# A minibinder for bacterial tRNA-specific adenosine deaminase

A tryptophan on the N-terminal loop of bacterial tRNA-specific adenosine deaminase offers a binder a broad aromatic surface. This enzyme, which converts adenosine to inosine in tRNA, is the target of a 75-residue minibinder. All structures and outcomes here are computed, and none comes from a binding experiment.

Target sequence: MAKWPVSPPMQRALELARAAAAVGEVPVGAVVTRGGAVVGEGHNLTRSTSDPTAHAEIVAIRRAAEALGDERLTGCDLHVTLEPCAMCAGAIAHARIARLYYGAPDPKGGAVDHGARVFAHPQCLHVPQVYPGMGEGEAAQLLRGFFAERR

Starting binder: QSEEEEERLFREMQRAAEEFEESGGADAEEYRERFVDLWERLMALGPRPRTYPVFFRFRRAYEEYEAAEEAEAAQ

A model of the two together, with the target as the first chain:
Amino acid sequence: MAKWPVSPPMQRALELARAAAAVGEVPVGAVVTRGGAVVGEGHNLTRSTSDPTAHAEIVAIRRAAEALGDERLTGCDLHVTLEPCAMCAGAIAHARIARLYYGAPDPKGGAVDHGARVFAHPQCLHVPQVYPGMGEGEAAQLLRGFFAERR
Amino acid sequence: QSEEEEERLFREMQRAAEEFEESGGADAEEYRERFVDLWERLMALGPRPRTYPVFFRFRRAYEEYEAAEEAEAAQ
Repeated sequence: MAKWPVSPPMQRALELARAAAAVGEVPVGAVVTRGGAVVGEGHNLTRSTSDPTAHAEIVAIRRAAEALGDERLTGCDLHVTLEPCAMCAGAIAHARIARLYYGAPDPKGGAVDHGARVFAHPQCLHVPQVYPGMGEGEAAQLLRGFFAERR
Repeated sequence: QSEEEEERLFREMQRAAEEFEESGGADAEEYRERFVDLWERLMALGPRPRTYPVFFRFRRAYEEYEAAEEAEAAQ
């Protein structure tokens, strides 16, 4: 039994991650909320769309911006199952996301608490509040299972 | 009103986090069980984004307590 419960938006992000795995995509899901309501969501689509930038965060941010009719997602929260890479961390900052919740850490490819640490860089003018670890056990297990099956 | 019940539960959840931090780790598992129960009851009313920072505050304090306990036991 999990020691810590998982928030509803991260549960949705995990559902999206499982959907990505089912179609052969890396299992990462992302949800953008405003005031608790989902305004954009998605999962990794790099393979399906032949788009190397179609990470879950980018897909969710673009859908949220389109739904809200606004390039700035001020006051929005982003929930993502894996620590964002440098590209996505930059996109999060440009979107002016207020709070970032991520699941599993990614020491090799993540750029929030590892690697480039994009939000700590002085050129990053908008920095979200960052909350790691929501549903991290479940997120990590999904990633391990996906890559183990592909050996 | 359900809004008054939500506010009461939220204040109780905040208080549980504060009490645990002040306890120095005494009865940590009992505090965790109480905190989680309160948070889940709030989530049953629908998404409550203001609760997420309080959840992380408590979780961080609890995990720091666990790390300190493990470090002491390893000596």

That tryptophan is target W4. The binder surrounds it with its second and third helices, and the third continues across target M134, Y101 and Y131. Each mutant carries one substitution and is compared with the working design, the best one up to that point.

## Helix 3 along the target surface

What does F56Y do in helix 3, where the binder's phenylalanine lies against target Y101, Y131 and M134? The mutant is predicted to bind about as well as the starting design, which stays in place. Tyrosine keeps those contacts and also reaches target P132. The shared ring probably does the work, with the hydroxyl tolerated but adding little.

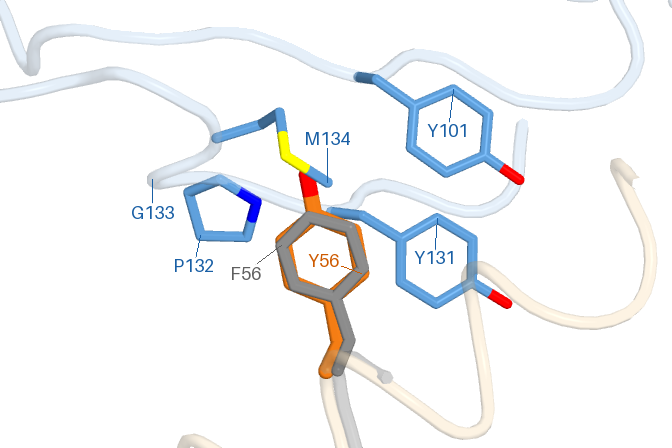
F56Y beside target Y101, Y131 and P132 to M134, with the old side chain gray, the new one orange and target residues blue. The close-ups each come from a single predicted structure, whose polar contacts are dashed; the text follows the consensus of the predictions, so the two can differ.

What happens with R59D, one turn along the helix? The binder's arginine rests on target W4, hydrogen-bonds to the backbone of G133 and forms a salt bridge with E136. This mutant is expected to be a far weaker binder and is set aside. It has no reliably modelled position on the target, so its contacts are unknown. Aspartate is probably too short for the arginine's jobs, and it would bring negative charge toward target E136.

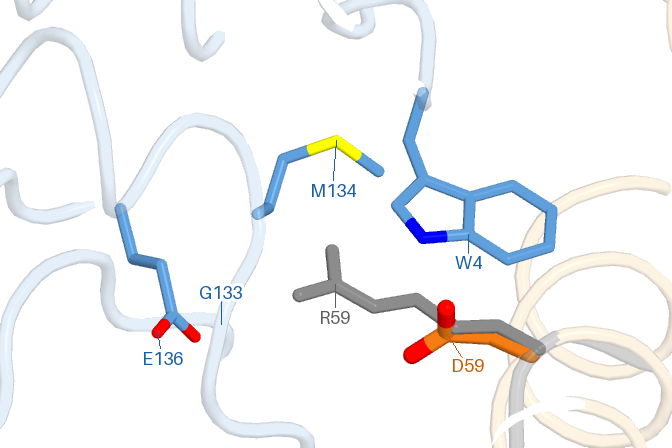
R59D, laid onto the earlier design's pose, with target W4, G133, M134 and E136.

How does R59H fare, with a small ring replacing the arginine that links target W4, G133 and E136? It is predicted to bind worse, so arginine stays. Histidine still touches target W4 but makes neither polar contact. Binder E63 also loses its hydrogen bond to W4, and binder F56 shifts from target Y101 and M134 toward P132. Shorter and mostly uncharged, histidine seems to fill only part of the role.

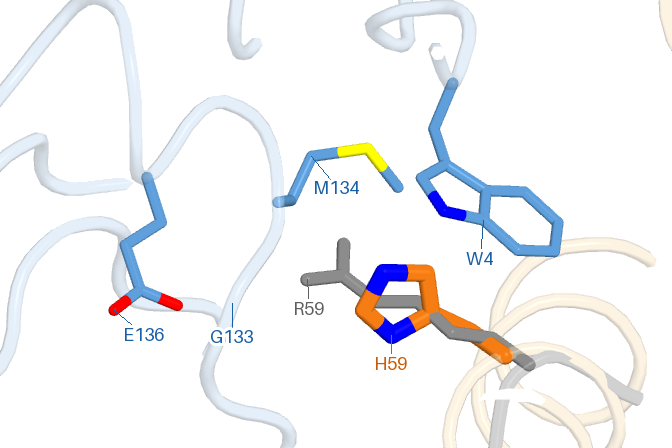
R59H with target W4, G133, M134 and E136.

What about E66Y, farther along helix 3, where the binder's glutamate forms a salt bridge with target K3? Predicted binding is essentially unchanged, and the substitution is not kept. Tyrosine finds no lasting partner, while binder R32 and Y62 pick up target A2. The salt bridge may be worth little here, or those new contacts may offset its loss.

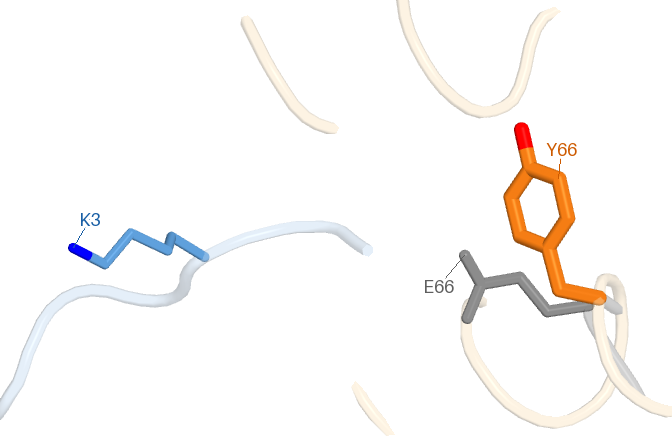
E66Y with target K3.

What comes of E63D, which shortens the binder glutamate that hydrogen-bonds to target W4? The mutant is expected to be about as strong a binder as the working design, which keeps its glutamate. Aspartate only grazes the tryptophan, and a few neighboring contacts shift. This suggests that the hydrogen bond contributes little by itself.

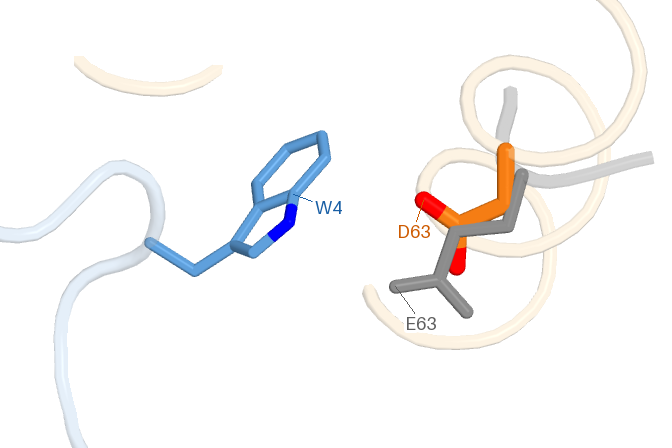
E63D with target W4.

And R59W, which puts a large aromatic ring in place of the arginine contacting target W4, G133 and E136? The mutant is predicted to bind worse and is dropped. The new tryptophan lies against target W4 and G133, but the backbone hydrogen bond and salt bridge are gone, as is binder E63's bond to W4. As with histidine, a ring appears to preserve some packing without replacing arginine's charged tip.

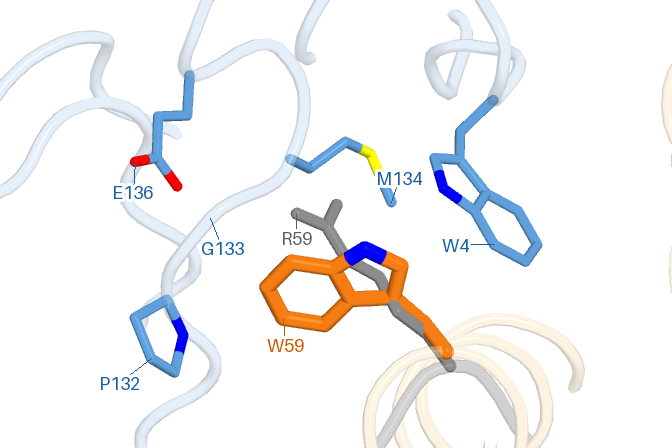
R59W with target W4, P132, G133, M134 and E136.

## Both helices around the target's N-terminal stretch

What does W39F do in helix 2, where the binder's tryptophan covers target P5, V6 and S7? The mutant is predicted to bind better and becomes the working design. Phenylalanine touches only target P5, while binder P47 gains target P8 and binder P49 loses target G36. The smaller ring may let the helix settle more comfortably, though the contacts alone do not explain the gain.

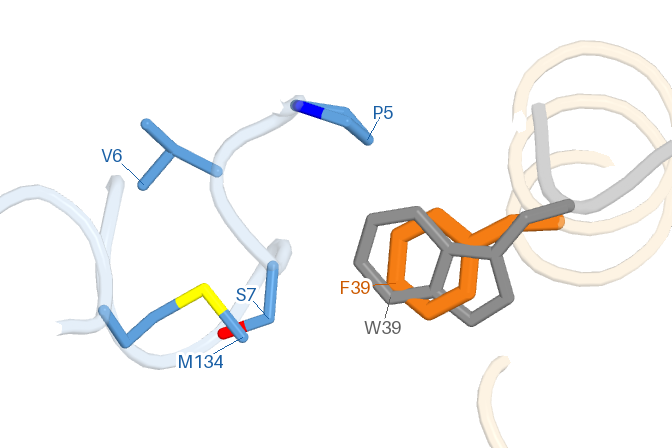
W39F with target P5, V6, S7 and M134.

What follows from Y62L, at a helix 3 tyrosine that leans on target W4? A far weaker binder is expected, and tyrosine stays. Leucine still touches the tryptophan, but binder R32 and E66 both lose their hold on target K3, including the backbone hydrogen bond and the salt bridge. The flat ring probably helps position the target's N-terminal loop for its neighbors in a way that branched leucine cannot.

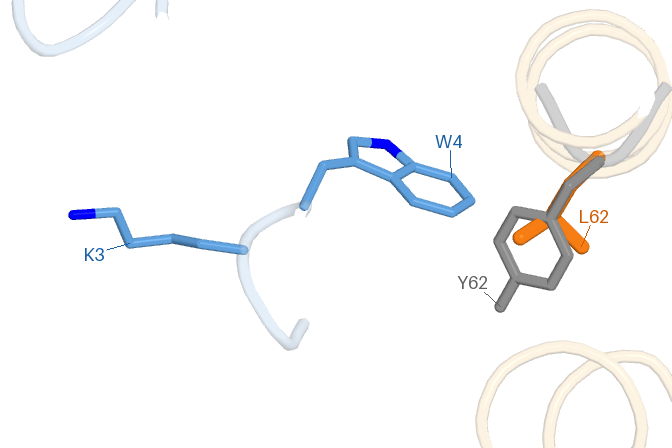
Y62L with target K3 and W4.

How does R32I turn out? This helix 2 arginine lies along target K3 and W4 and hydrogen-bonds to the K3 backbone. The mutant is predicted to bind worse and is not carried forward. Isoleucine contacts target A2 and W4, but its side chain cannot donate a hydrogen bond, and binder E66 also loses its salt bridge. Nonpolar contact seems a poor exchange for a grip on the loop's backbone.

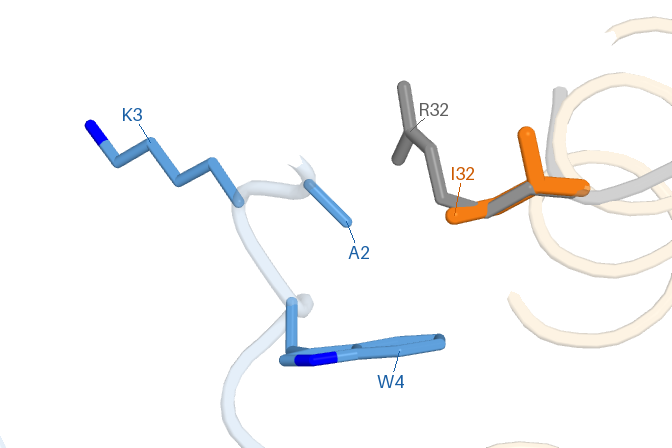
R32I with target A2, K3 and W4.

What about M43F, where a helix 2 methionine meets target P8? The prediction is that it binds worse, so methionine remains. Phenylalanine reaches the same proline, while binder P47 moves from target P8 to G36. A rigid ring may fit this spot less well than a slender, flexible chain.

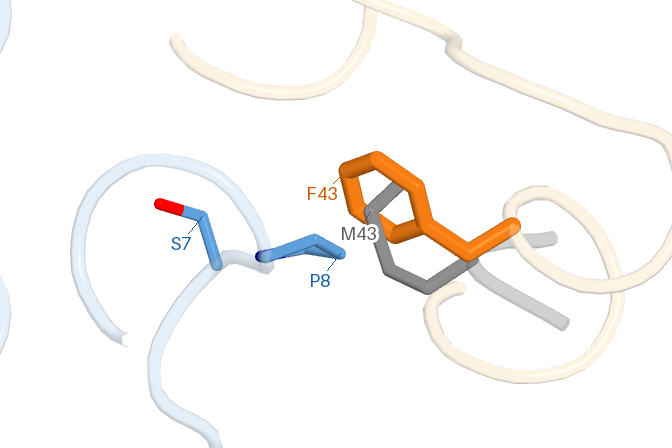
M43F with target S7 and P8.

What does E66Q do, removing the charge from the binder glutamate paired with target K3? This mutant is expected to be a weaker binder and is left behind. Glutamine holds no persistent contact, binder R32 trades packing against target K3 for A2, and binder P47 leaves target P8. Losing the salt bridge cannot be the whole explanation, since E66Y loses it without a penalty. That comparison predates W39F, however, and the contacts do not settle the difference.

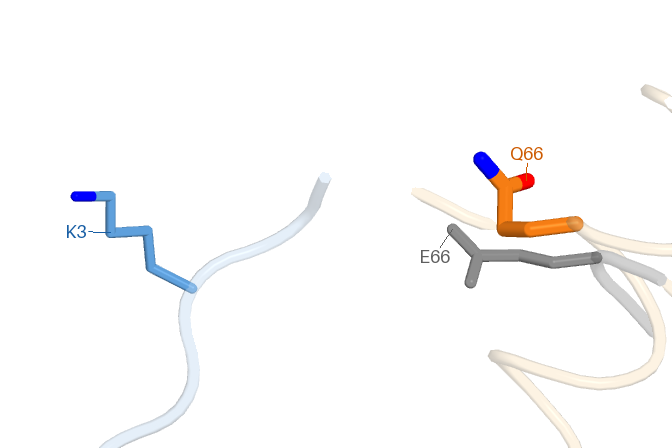
E66Q with target K3.

What happens with R59G, which removes the binder side chain that rests on target W4 and hydrogen-bonds to the G133 backbone? The mutant is predicted to bind far worse, and arginine is retained. As with aspartate, no dependable bound arrangement emerges. Glycine offers nothing to the tryptophan and may also loosen the helix. Taken together, the substitutions here suggest that bulk against target W4 keeps the binder seated, while arginine's polar tip adds to the predicted strength.

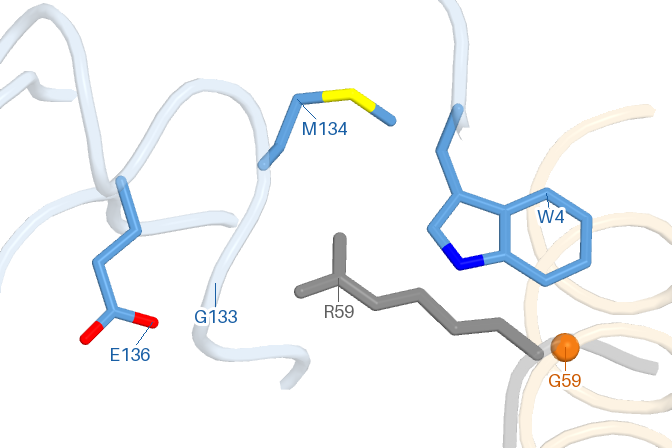
R59G with target W4, G133, M134 and E136.

## The binder's loop end and outer positions

Does T51I matter, at a threonine early in helix 3 that has no regular contact with the target? The mutant is predicted to bind much as before, and threonine stays. Isoleucine does not engage the target either, so its nonpolar surface probably goes unused. Binder P47 loses target P8 at no apparent cost.

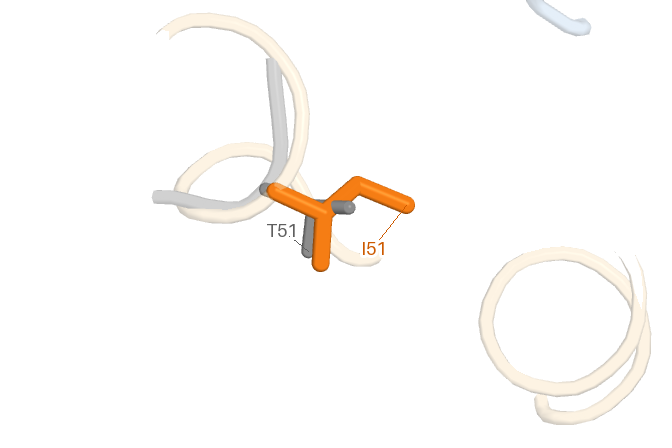
T51I, with no target residue close enough to be drawn.

What is the effect of E40R, a charge reversal at a helix 2 position that only brushes target P5? It is expected to be neither a stronger nor a weaker binder, and it is not adopted. Arginine brushes the same proline. With no charged partner engaged by either residue, the sign of the charge seems unimportant.

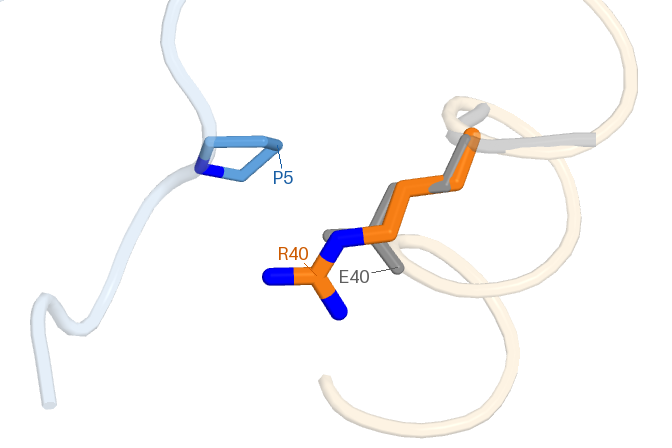
E40R with target P5.

How does P47K fare in the loop between helices 2 and 3, where the binder's proline touches target P8? It is predicted to bind worse, and proline is kept. Lysine lies against target G36 instead and forms no salt bridge. Because the P8 contact disappears harmlessly in T51I, the more likely cost is the loss of proline's restraint on the loop.

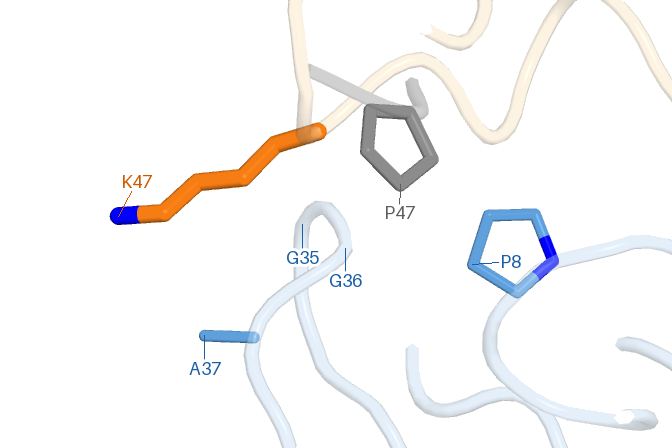
P47K with target P8, G35, G36 and A37.

What about M43R, a charged replacement for the binder methionine against target P8? A weaker binder is expected, so the working design stands. Arginine keeps that contact and adds a hydrogen bond to the backbone of target V6, while binder P47 and P49 shift toward target G36. The new bond may not repay the cost of moving a charge out of water. Since phenylalanine also falls short, this spot seems to suit a chain that is both nonpolar and flexible.

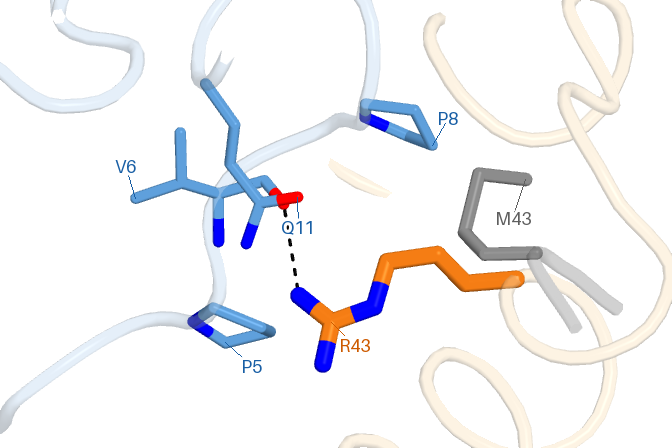
M43R with target P5, V6, P8 and Q11.

What does P53R do near the start of helix 3, where the binder's proline meets target Y131? This mutant is expected to be a stronger binder, and it takes over as the working design, with F39 still in place. Arginine also contacts Y131. Binder P49 moves from target G35 to R99, binder Y52 gains target M134, and binder P47 leaves target P8. Replacing proline may let this end of the helix sit better against the target's strands. Arginine can also interact favorably with an aromatic ring, but the cause remains uncertain.

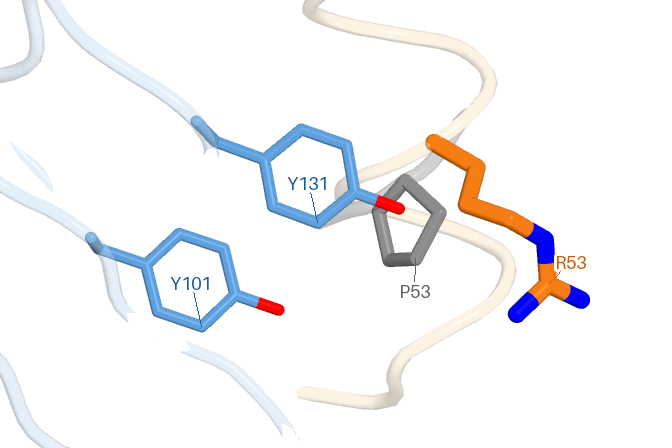
P53R with target Y101 and Y131.

And Y52F, which takes the hydroxyl off the neighboring binder tyrosine, set among target S7, Y101 and M134? The mutant is predicted to bind better, so F52 joins F39 and R53 in the working design. Phenylalanine keeps the same partners, and binder P47 gains target P9. The hydroxyl has no modelled hydrogen bond to the target, so removing it probably avoids burying an unpaired polar group.

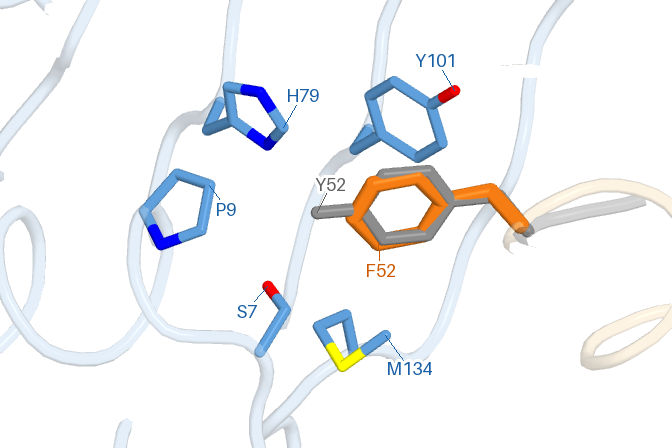
Y52F with target S7, P9, H79, Y101 and M134.

What comes of Q14E in helix 1, where the binder's glutamine makes no sustained contact with the target? Predicted binding stays about level, and glutamine remains. Glutamate makes no lasting contact either, so the added charge is probably too far from the interface to matter.

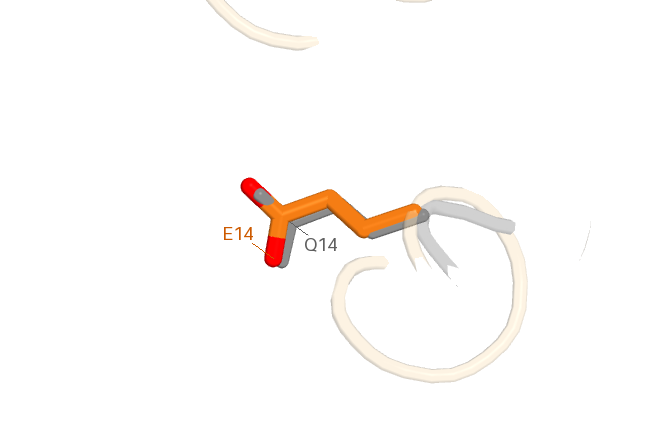
Q14E, with no target residue near enough to be drawn.

## The whole interface

The best design carries W39F, Y52F and P53R. It is predicted to bind far better than the starting design, and its interface is modelled with confidence.

Final binder: QSEEEEERLFREMQRAAEEFEESGGADAEEYRERFVDLFERLMALGPRPRTFRVFFRFRRAYEEYEAAEEAEAAQ

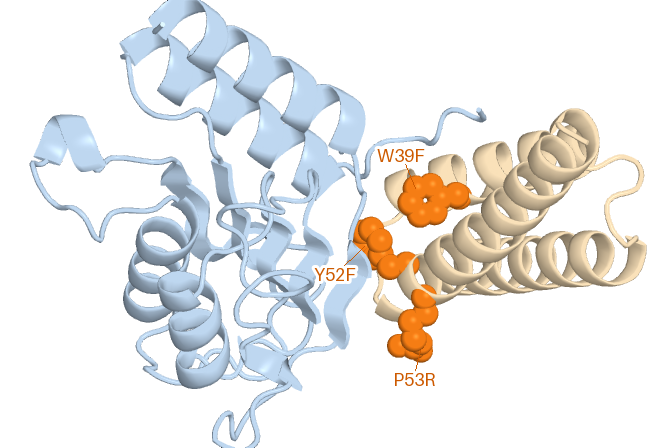
The final complex, with the target pale blue, the binder pale orange and the side chains that differ from the start as orange spheres.

The predictions favor a binder that encloses target W4, here with R32, V36, F55, F58, R59 and Y62. Binder position 59 calls for arginine, which reaches from W4 to target G133 and E136. Position 62 favors an aromatic ring over leucine, and position 32 favors arginine, able to bond to the target's K3 backbone, over isoleucine.

Across target P5, S7, Y101, Y131 and M134, the predictions favor aromatic packing: phenylalanine at binder positions 39 and 52, and phenylalanine or tyrosine at 56. They also prefer flexible methionine at 43, proline in the loop at 47 and arginine over proline at 53. Binder positions 14, 40, 51 and 63 tolerate the changes tried. The evidence at 66 is mixed, and in the final model its glutamate contacts target M1 and the A2 backbone instead of K3.

The changes the predictions most disfavor are a tiny or acidic residue at binder position 59 and leucine at 62. They also argue against rings at 59 and against a ring or a positive charge at 43, even one that brings a new hydrogen bond.